# Mutations in a helical minibinder against KdsC

The binder covers a patch of the bacterial 3-deoxy-D-manno-octulosonate 8-phosphate phosphatase KdsC where loops run between helices and a strand. This surface mixes accessible backbone with histidine, tryptophan, leucine and methionine side chains and several charged residues.

Target sequence: MDTHDHIRLLCLDCDGVLTDGSLLISDAGEESKRFHVHDGLALKAWQASGRGVAVITARTSPALQRRMEELGITELHQGATDKRAVFDEILKRNRIEASSVAYMGDDLGDIPVLSCCGLAMAPANACSEVRAMAHWVAERRGGEGAVRESVEMLMRQSGEWDRFVERCTSGASENG

Starting binder, 77 residues: GMSLEELLAEIERLAAEVERLAAEFPGDREADDQAGHAERTLRFARRLMRSGQASPKYLRQLIEGLRSHIRKLRAKR

Folding the sequences together gives this model.
């Protein structure tokens, strides 16, 4: 069946995907991250459709932890120096095939996952090697709505985005 | 300029060519990865067409990716 229901998991890098890739580090060693609220709403819509979200990042960030908790995303993997190994464990735990995963990454460390997932995606700011092998490259940059754009694209393929919009504009509201 | 249908037909031809070339290297991981990627490229192109989201720019980008796979496979010979 060539329907859009075969993508069951959206898997994302953080830096350069959920953020613009900038590191904001104080002299005291505190790190900050800037997330986009349009991505937040889109990730809630995706989860409300019964699909999962996972995040894999090489860095460790309390800010990322808090943002994921706020969005109800529990599949968060920080400190992942081998993203493919973590990805394979996520597949096993969730009993899904790589072909059911859409992955968004922006840099060389994402390529081992992008090479085997069902849909390889990149934000506009991805390095040239990632853009060249991605099946889909967002027009927006990471941290500026690229993740929202990918969710819209995926959910439009099944008509689910229009239904979500209808729910939001009929008197119900969602926070991103 | 090529129509969306002509661009899709080109994607179909190029994906078939990647498959043929990769079959010359049985058991080769790189060739297998390229064939798998080409199959997914074609599947994605078809979804874009069905959902009304295809554009000539997008389909040409997919064509470039497939041509890159073909060049890599031909260099293995």
């Amino acid at each position: 069946m060539d329907t859009h229901d075969h993508i069951r998991l959206l898997c994302l890098d953080c830096d350069g995907v959920l953020t613009d890739g900038s590191l904001l580090i104080s002299d005291a060693g505190e790190e900050s991250k800037r997330f986009h609220v349009h991505d937040g709403l889109a990730l809630k819509a995706w989860q409300a459709s019964g699909r999962g979200v996972a995040v894999i990042t090489a860095r460790t960030s309390p800010a990322l932890q808090r943002r994921m908790e706020e969005l109800g995303i529990t599949e968060l993997h920080q400190g992942a120096t081998d993203k493919r190994a973590v990805f394979d464990e996520i597949l096993k735990r969730n009993r899904i095939e790589a072909s059911s995963v859409a992955y968004m990454g922006d840099d060389l460390g994402d390529i081992p996952v992008l090479s085997c997932c069902g849909l390889a995606m990149a934000p506009a700011n991805a390095c040239s090697e990632v853009r060249a092998m991605a099946h889909w490259v967002a027009e927006r940059r990471g941290g500026e709505g690229a993740v929202r754009e990918s969710v819209e694209m995926l959910m439009r393929q099944s008509g689910e985005w229009d239904r979500f919009v209808e729910r939001c504009t009929s008197g119900a509201s969602e926070n991103g | 300029g090529m129509s969306l249908e002509e661009l899709l037909a080109e994607i179909e031809r190029l994906a078939a060519e990647v498959e043929r070339l990769a079959a010359e290297f049985p058991g080769d991981r790189e060739a297998d990865d390229q064939a798998g990627h080409a199959e997914r490229t074609l599947r994605f192109a078809r979804r874009l067409m069905r959902s009304g989201q295809a554009s000539p720019k997008y389909l040409r980008q997919l064509i470039e990716g497939l041509r890159s796979h073909i060049r890599k496979l031909r260099a293995k010979r």

The binder approaches with helices 2 and 3 and the loop between them. Each variant is made from the best design so far, the incumbent, and compared with it. All structures and effects described here are computed predictions of the interface, not measurements.

## p.Arg47Ile

This helix 2 mutation is predicted to be neutral. Arg47 only grazes the target's His6 and Gln157, whereas isoleucine rests against Thr3, His4 and Gln157. Binder Arg43 also gains a hydrogen bond to target His6, but the new contacts bring no clear advantage, and the incumbent stays.

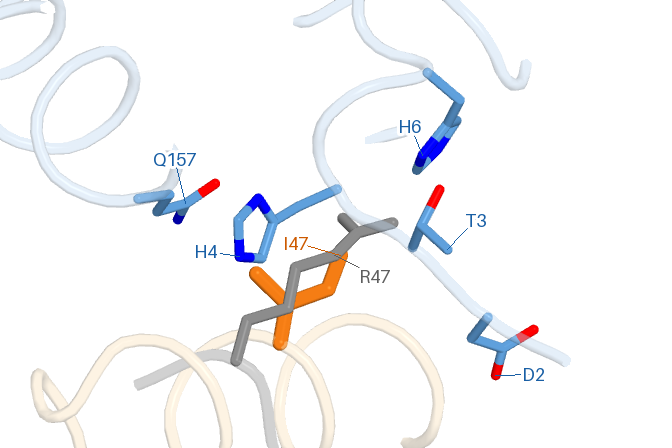
p.Arg47Ile, with the old side chain gray, the new one orange, and target residues including Thr3, His4, His6 and Gln157 blue. Throughout, dashed lines are the polar contacts of just the one model drawn; the text follows the consensus of the predictions, so the two can differ.

## p.Gly65Ile

Computed binding goes up sharply. Gly65, in helix 3, has no stable contact, while isoleucine reaches the target's Met133. The gain plausibly comes from burying nonpolar surface, and replacing a flexible glycine may also steady the helix. This variant becomes the incumbent.

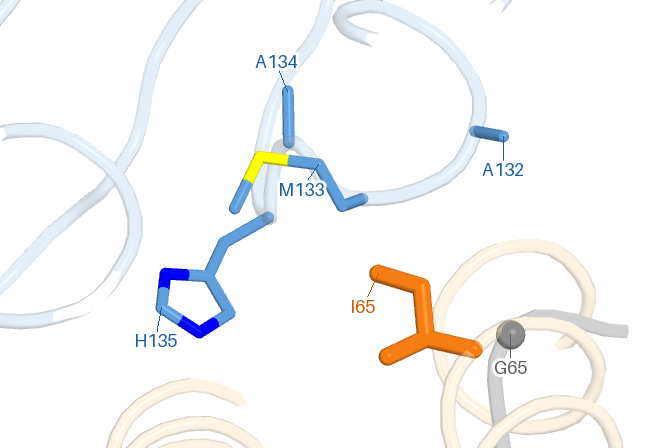
p.Gly65Ile beside target Ala132, Met133, Ala134 and His135.

## p.Arg50Tyr

Computed binding stays about level. Neither side chain engages the target steadily from this helix 2 position. The binder's Arg43 and Arg47 lose their polar links to target Asp5, apparently at little cost. The mutation is not kept.

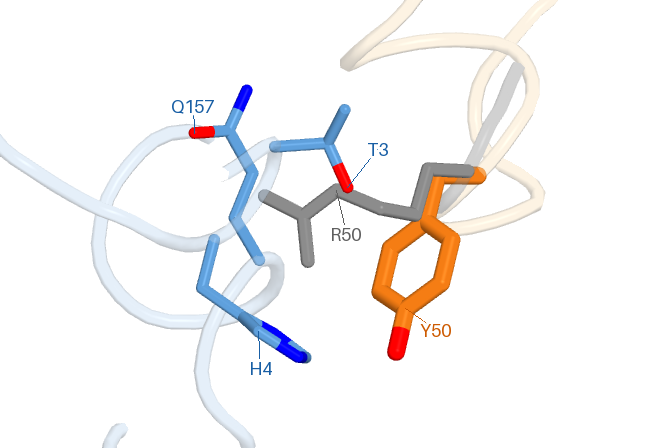
p.Arg50Tyr with target Thr3, His4 and Gln157.

## p.Phe44Trp, p.Arg50Ser and p.Tyr58Ile

This variant is expected to be a weaker binder and is dropped. Phe44, in helix 2, nestles among the target's Leu119, His135, Trp136 and Met153. Tryptophan adds Gln157 and a hydrogen bond to the His135 backbone but gives up Trp136. In helix 3, Ile58 loses the tyrosine's contact with that same residue, while Ser50 stays disengaged. Uncovering target Trp136 may explain the decline, although no single mutation can be blamed.

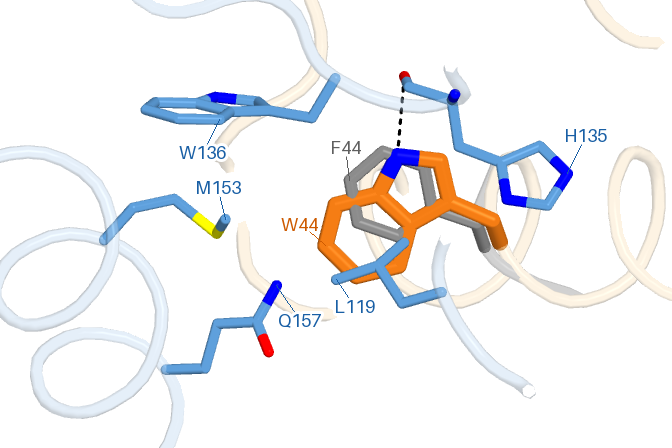
p.Phe44Trp among target Leu119, His135, Trp136, Met153 and Gln157.

## p.Thr41Ser

The mutation is predicted to be beneficial and is carried forward. At this helix 2 position, serine preserves threonine's hydrogen bond to target His135 while shedding its packing contact. The backbone of binder His37 now also bonds to His135, and binder Gln61 bonds to the backbone of target Ala134. Removing a methyl group may let the helices settle more snugly against this loop.

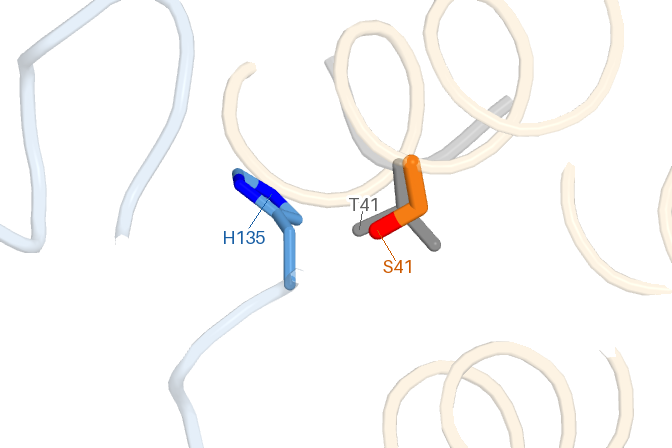
p.Thr41Ser next to target His135.

## p.Ile65Lys

Computed binding goes down steeply. Lysine trades the nonpolar contact with target Met133 for contact with Ala134 and hydrogen bonds to the backbone of Arg131, Ala132 and Ala134. Meanwhile, the binder's Gln61 and Ser41 lose their hydrogen bonds. Lysine seems to take over Gln61's partners, and partly burying its charge is probably costly. Ile65 stays.

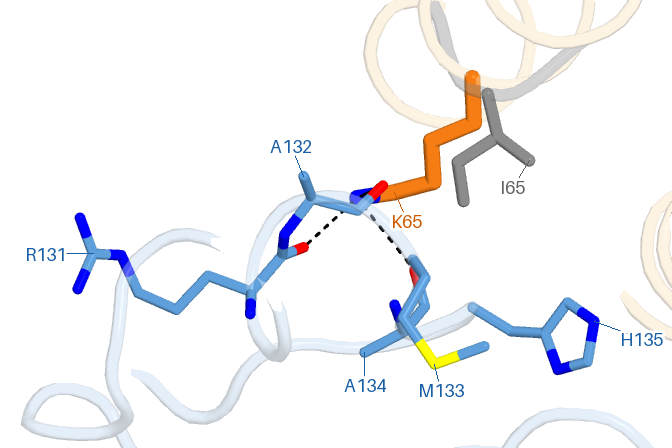
p.Ile65Lys along target Arg131 through His135.

## p.Arg43Met, p.Arg47Lys and p.Gln53Asn

Together these are predicted to be strongly deleterious, and the incumbent stands. In helix 2, Met43 forfeits a salt bridge to target Asp5, while Lys47 retains contact with target Gln157. In the binder's loop, Gln53 lies against target Met153 and bonds to its backbone, but the shorter asparagine merely brushes Arg156 and Gln157. Either loss could matter, and this variant cannot separate them.

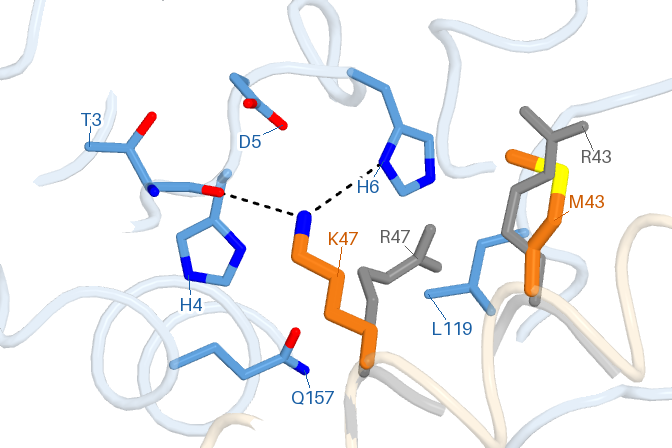
p.Arg47Lys and p.Arg43Met near target Asp5, His6, Leu119 and Gln157.

## p.Ser41Gln, p.Gln61Trp and p.Leu62Ser

A much weaker binder is expected, so the set is discarded. In the incumbent, Ser41 and Leu62 both meet target His135, and Gln61 bonds to the backbone of target Arg131 and Ala134. The variant cannot be placed reliably on the target, so its contacts are unknown. Larger side chains at positions 41 and 61 may crowd a close fit.

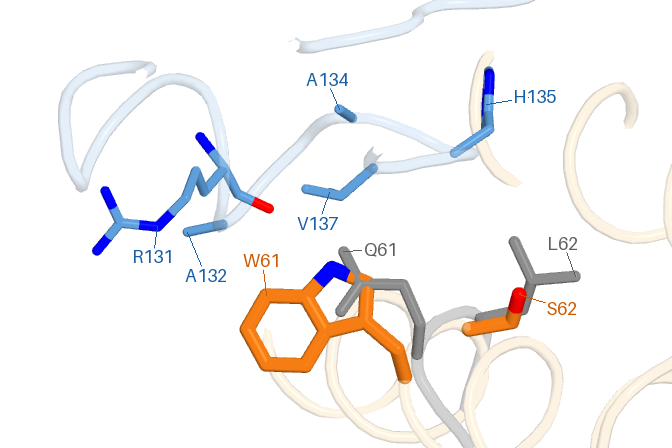
p.Gln61Trp and p.Leu62Ser overlaid on the incumbent's pose, near target Arg131, Ala134 and His135.

## p.Leu7Gln

The predicted effect is neutral. Position 7 lies in helix 1, where neither leucine nor glutamine makes lasting contact with the target, which probably explains the indifference. Leu7 remains.

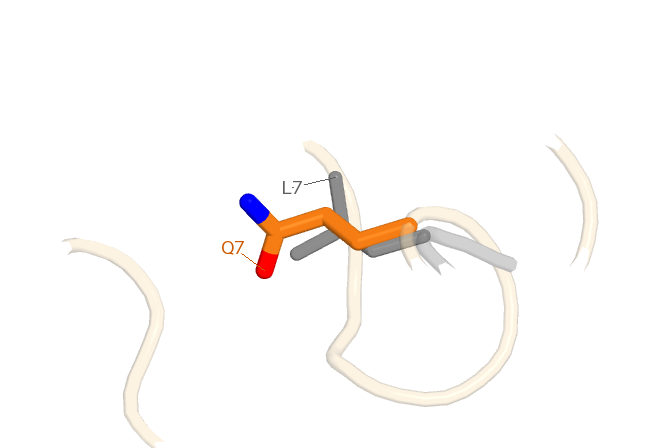
p.Leu7Gln, with no target residue near enough to draw.

## p.Asp33Glu, p.Arg47Lys and p.Ser68Asn

Computed binding goes up, and all three mutations enter the incumbent. Asp33, in helix 2, has no steady partner, but glutamate, one methylene longer, forms a salt bridge with target Arg84 and touches Ser115. Lys47 keeps target Gln157 and adds contact with Asp5, including a hydrogen bond to its backbone. Position 68, in helix 3, stays off the target. The salt bridge is an appealing explanation, though its contribution is not isolated.

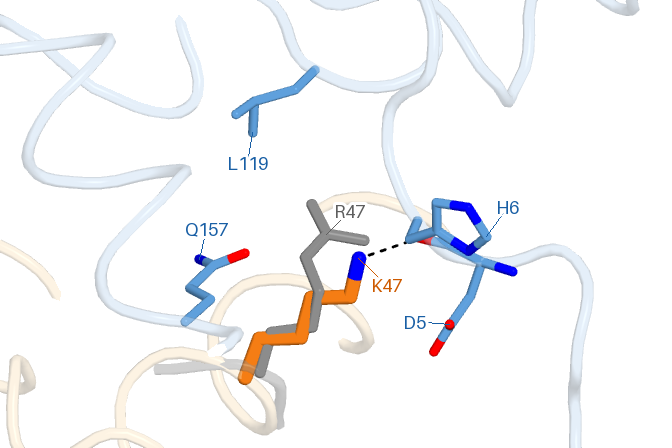
p.Arg47Lys with target Asp5, His6, Leu119 and Gln157.

## p.Arg50Ala

This variant is expected to bind about as well as the incumbent and is not adopted. Arg50 only skims target Asp5, and alanine has no stable contact. As with tyrosine, the result suggests that this side chain contributes little.

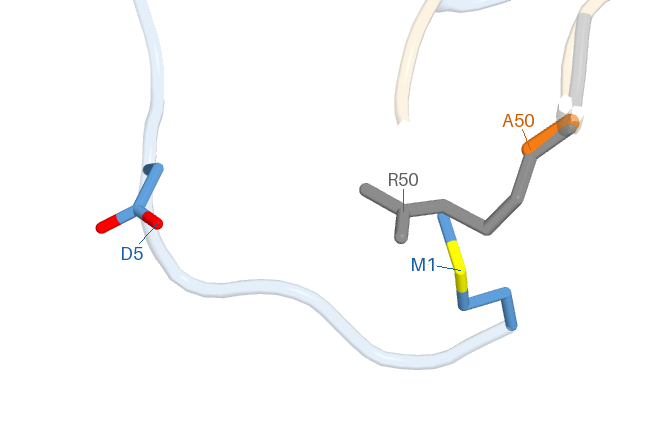
p.Arg50Ala with target Met1 and Asp5.

## p.Arg40His, p.Gln53Phe and p.Lys57Gly

Computed binding falls far below that of the incumbent, which is retained. Arg40, in helix 2, normally donates hydrogen bonds to the backbone of target Ser115 and Cys117. Gln53 bonds to the backbone of target Met153, and Lys57, in helix 3, pairs with target Glu139. No trustworthy arrangement emerges for the variant. Histidine lacks arginine's reach, phenylalanine lacks an amide and glycine lacks a charge, so any of them could contribute.

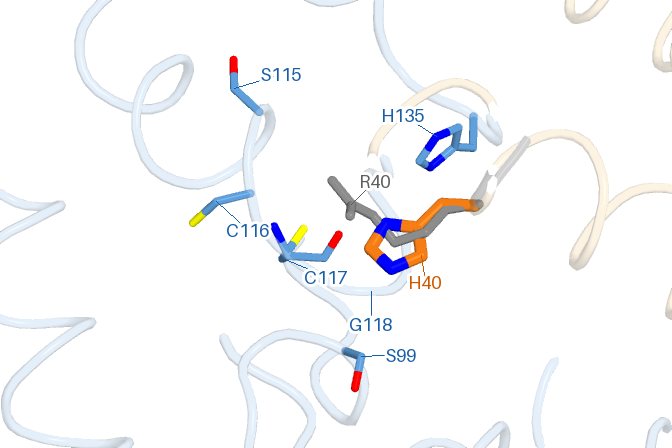
p.Arg40His overlaid on the incumbent's pose, near target Ser115, Cys116, Cys117 and Gly118.

## p.Phe44Leu

Leucine is predicted to be highly deleterious. It holds on to target His135 but loses the ring's contacts with Leu119, Trp136 and Met153. Binder His37 also loses its hydrogen bonds to His135. Hydrophobicity alone seems insufficient here, with a flat ring better able to span the patch. Phe44 is kept.

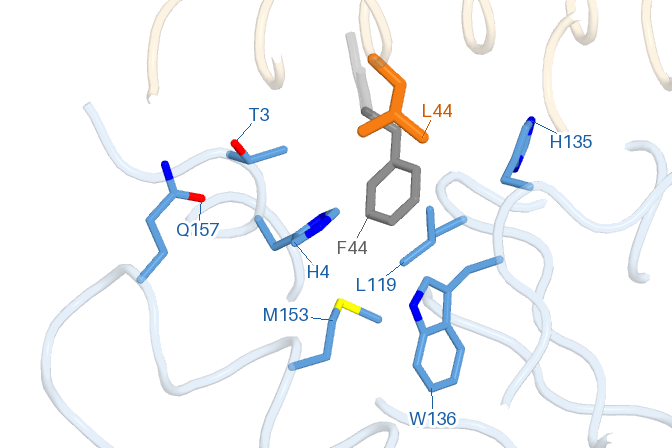
p.Phe44Leu facing target Leu119, His135, Trp136 and Met153.

## p.Glu33His

The variant is expected to be a far weaker binder, and Glu33 stays. Glutamate pairs with target Arg84 and leans on Ser115, whereas the histidine variant has no dependable binding geometry. Losing the negative charge may be part of the reason. Because earlier designs dock with an unpaired Asp33, the bulkier ring may also fit poorly.

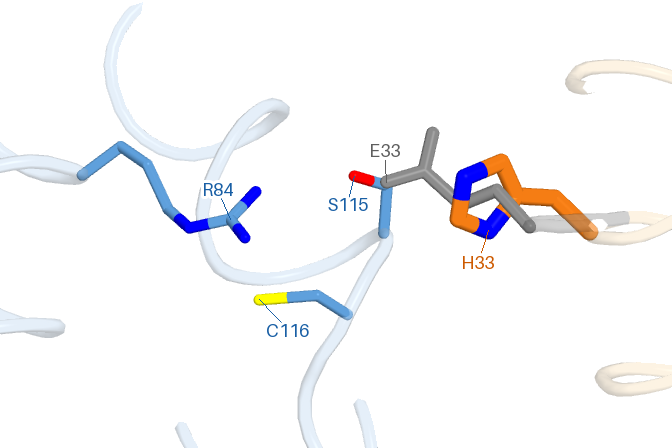
p.Glu33His with target Arg84, Ser115 and Cys116.

## p.Gln61Tyr

Computed binding goes down by a large margin. Like glutamine, tyrosine bonds to the backbone of target Arg131 and Ala134, and it adds packing against Ala134, His135 and Val137, so the local contacts do not explain the drop. Elsewhere, binder Glu33 loses its salt bridge to Arg84, and binder Ser41 loses its bond to His135. The ring may shift the binder enough to unseat helix 2. Gln61 remains.

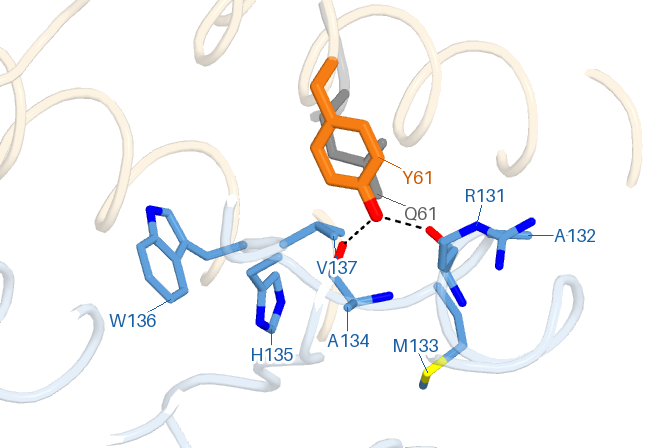
p.Gln61Tyr along target Arg131 through Val137.

## p.Phe44Val, p.Lys57Arg and p.Tyr58Arg

This combination is predicted to be severely deleterious and is set aside. The incumbent's Phe44 and Tyr58 both contact target Trp136, and Lys57 pairs with target Glu139. The variant's placement is too uncertain to assign contacts. Removing both aromatic rings is a plausible cause, consistent with p.Phe44Leu, but the individual effects are unresolved.

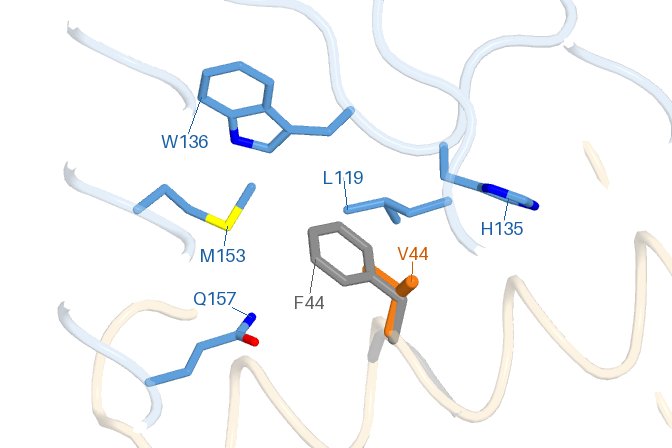
p.Phe44Val overlaid on the incumbent's pose, near target Leu119, His135, Trp136 and Met153.

## p.Asp33Glu, p.Thr41Ser, p.Arg47Lys, p.Gly65Ile and p.Ser68Asn combined

The best design overall carries these five mutations. Its interface is modelled with confidence, and it is expected to be a much stronger binder than the starting design.

Final binder: GMSLEELLAEIERLAAEVERLAAEFPGDREADEQAGHAERSLRFARKLMRSGQASPKYLRQLIEILRNHIRKLRAKR

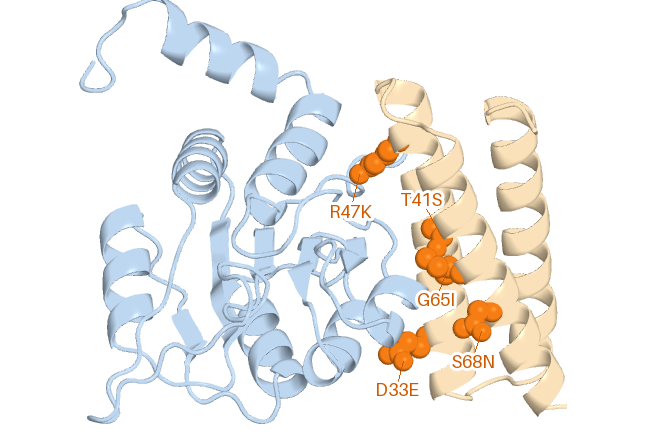
The final complex, with the target pale blue, the binder pale orange and side chains that differ from the start as orange spheres.

## What KdsC wants from a binder

The predictions favor nonpolar cover around the target's His135 loop. On the binder, this means phenylalanine at 44 and isoleucine at 65, accompanied by Tyr58 against target Trp136 and Leu62 against His135. Close to this loop they favor modestly sized polar residues, serine at 41 and glutamine at 61, alongside His37.

Farther out, the preferred design uses long polar side chains. Binder Glu33 and Lys57 complement target Arg84 and Glu139, while binder Arg40, Lys47 and Gln53 reach target backbone. Support for most of these comes from combined mutations.

The predictions argue against shrinking position 44 or placing lysine at 65, tyrosine at 61 or histidine at 33, while the single changes at 7 and 50 make little difference. Extra contacts are best avoided when they cost the binder its existing hydrogen bonds and salt bridges.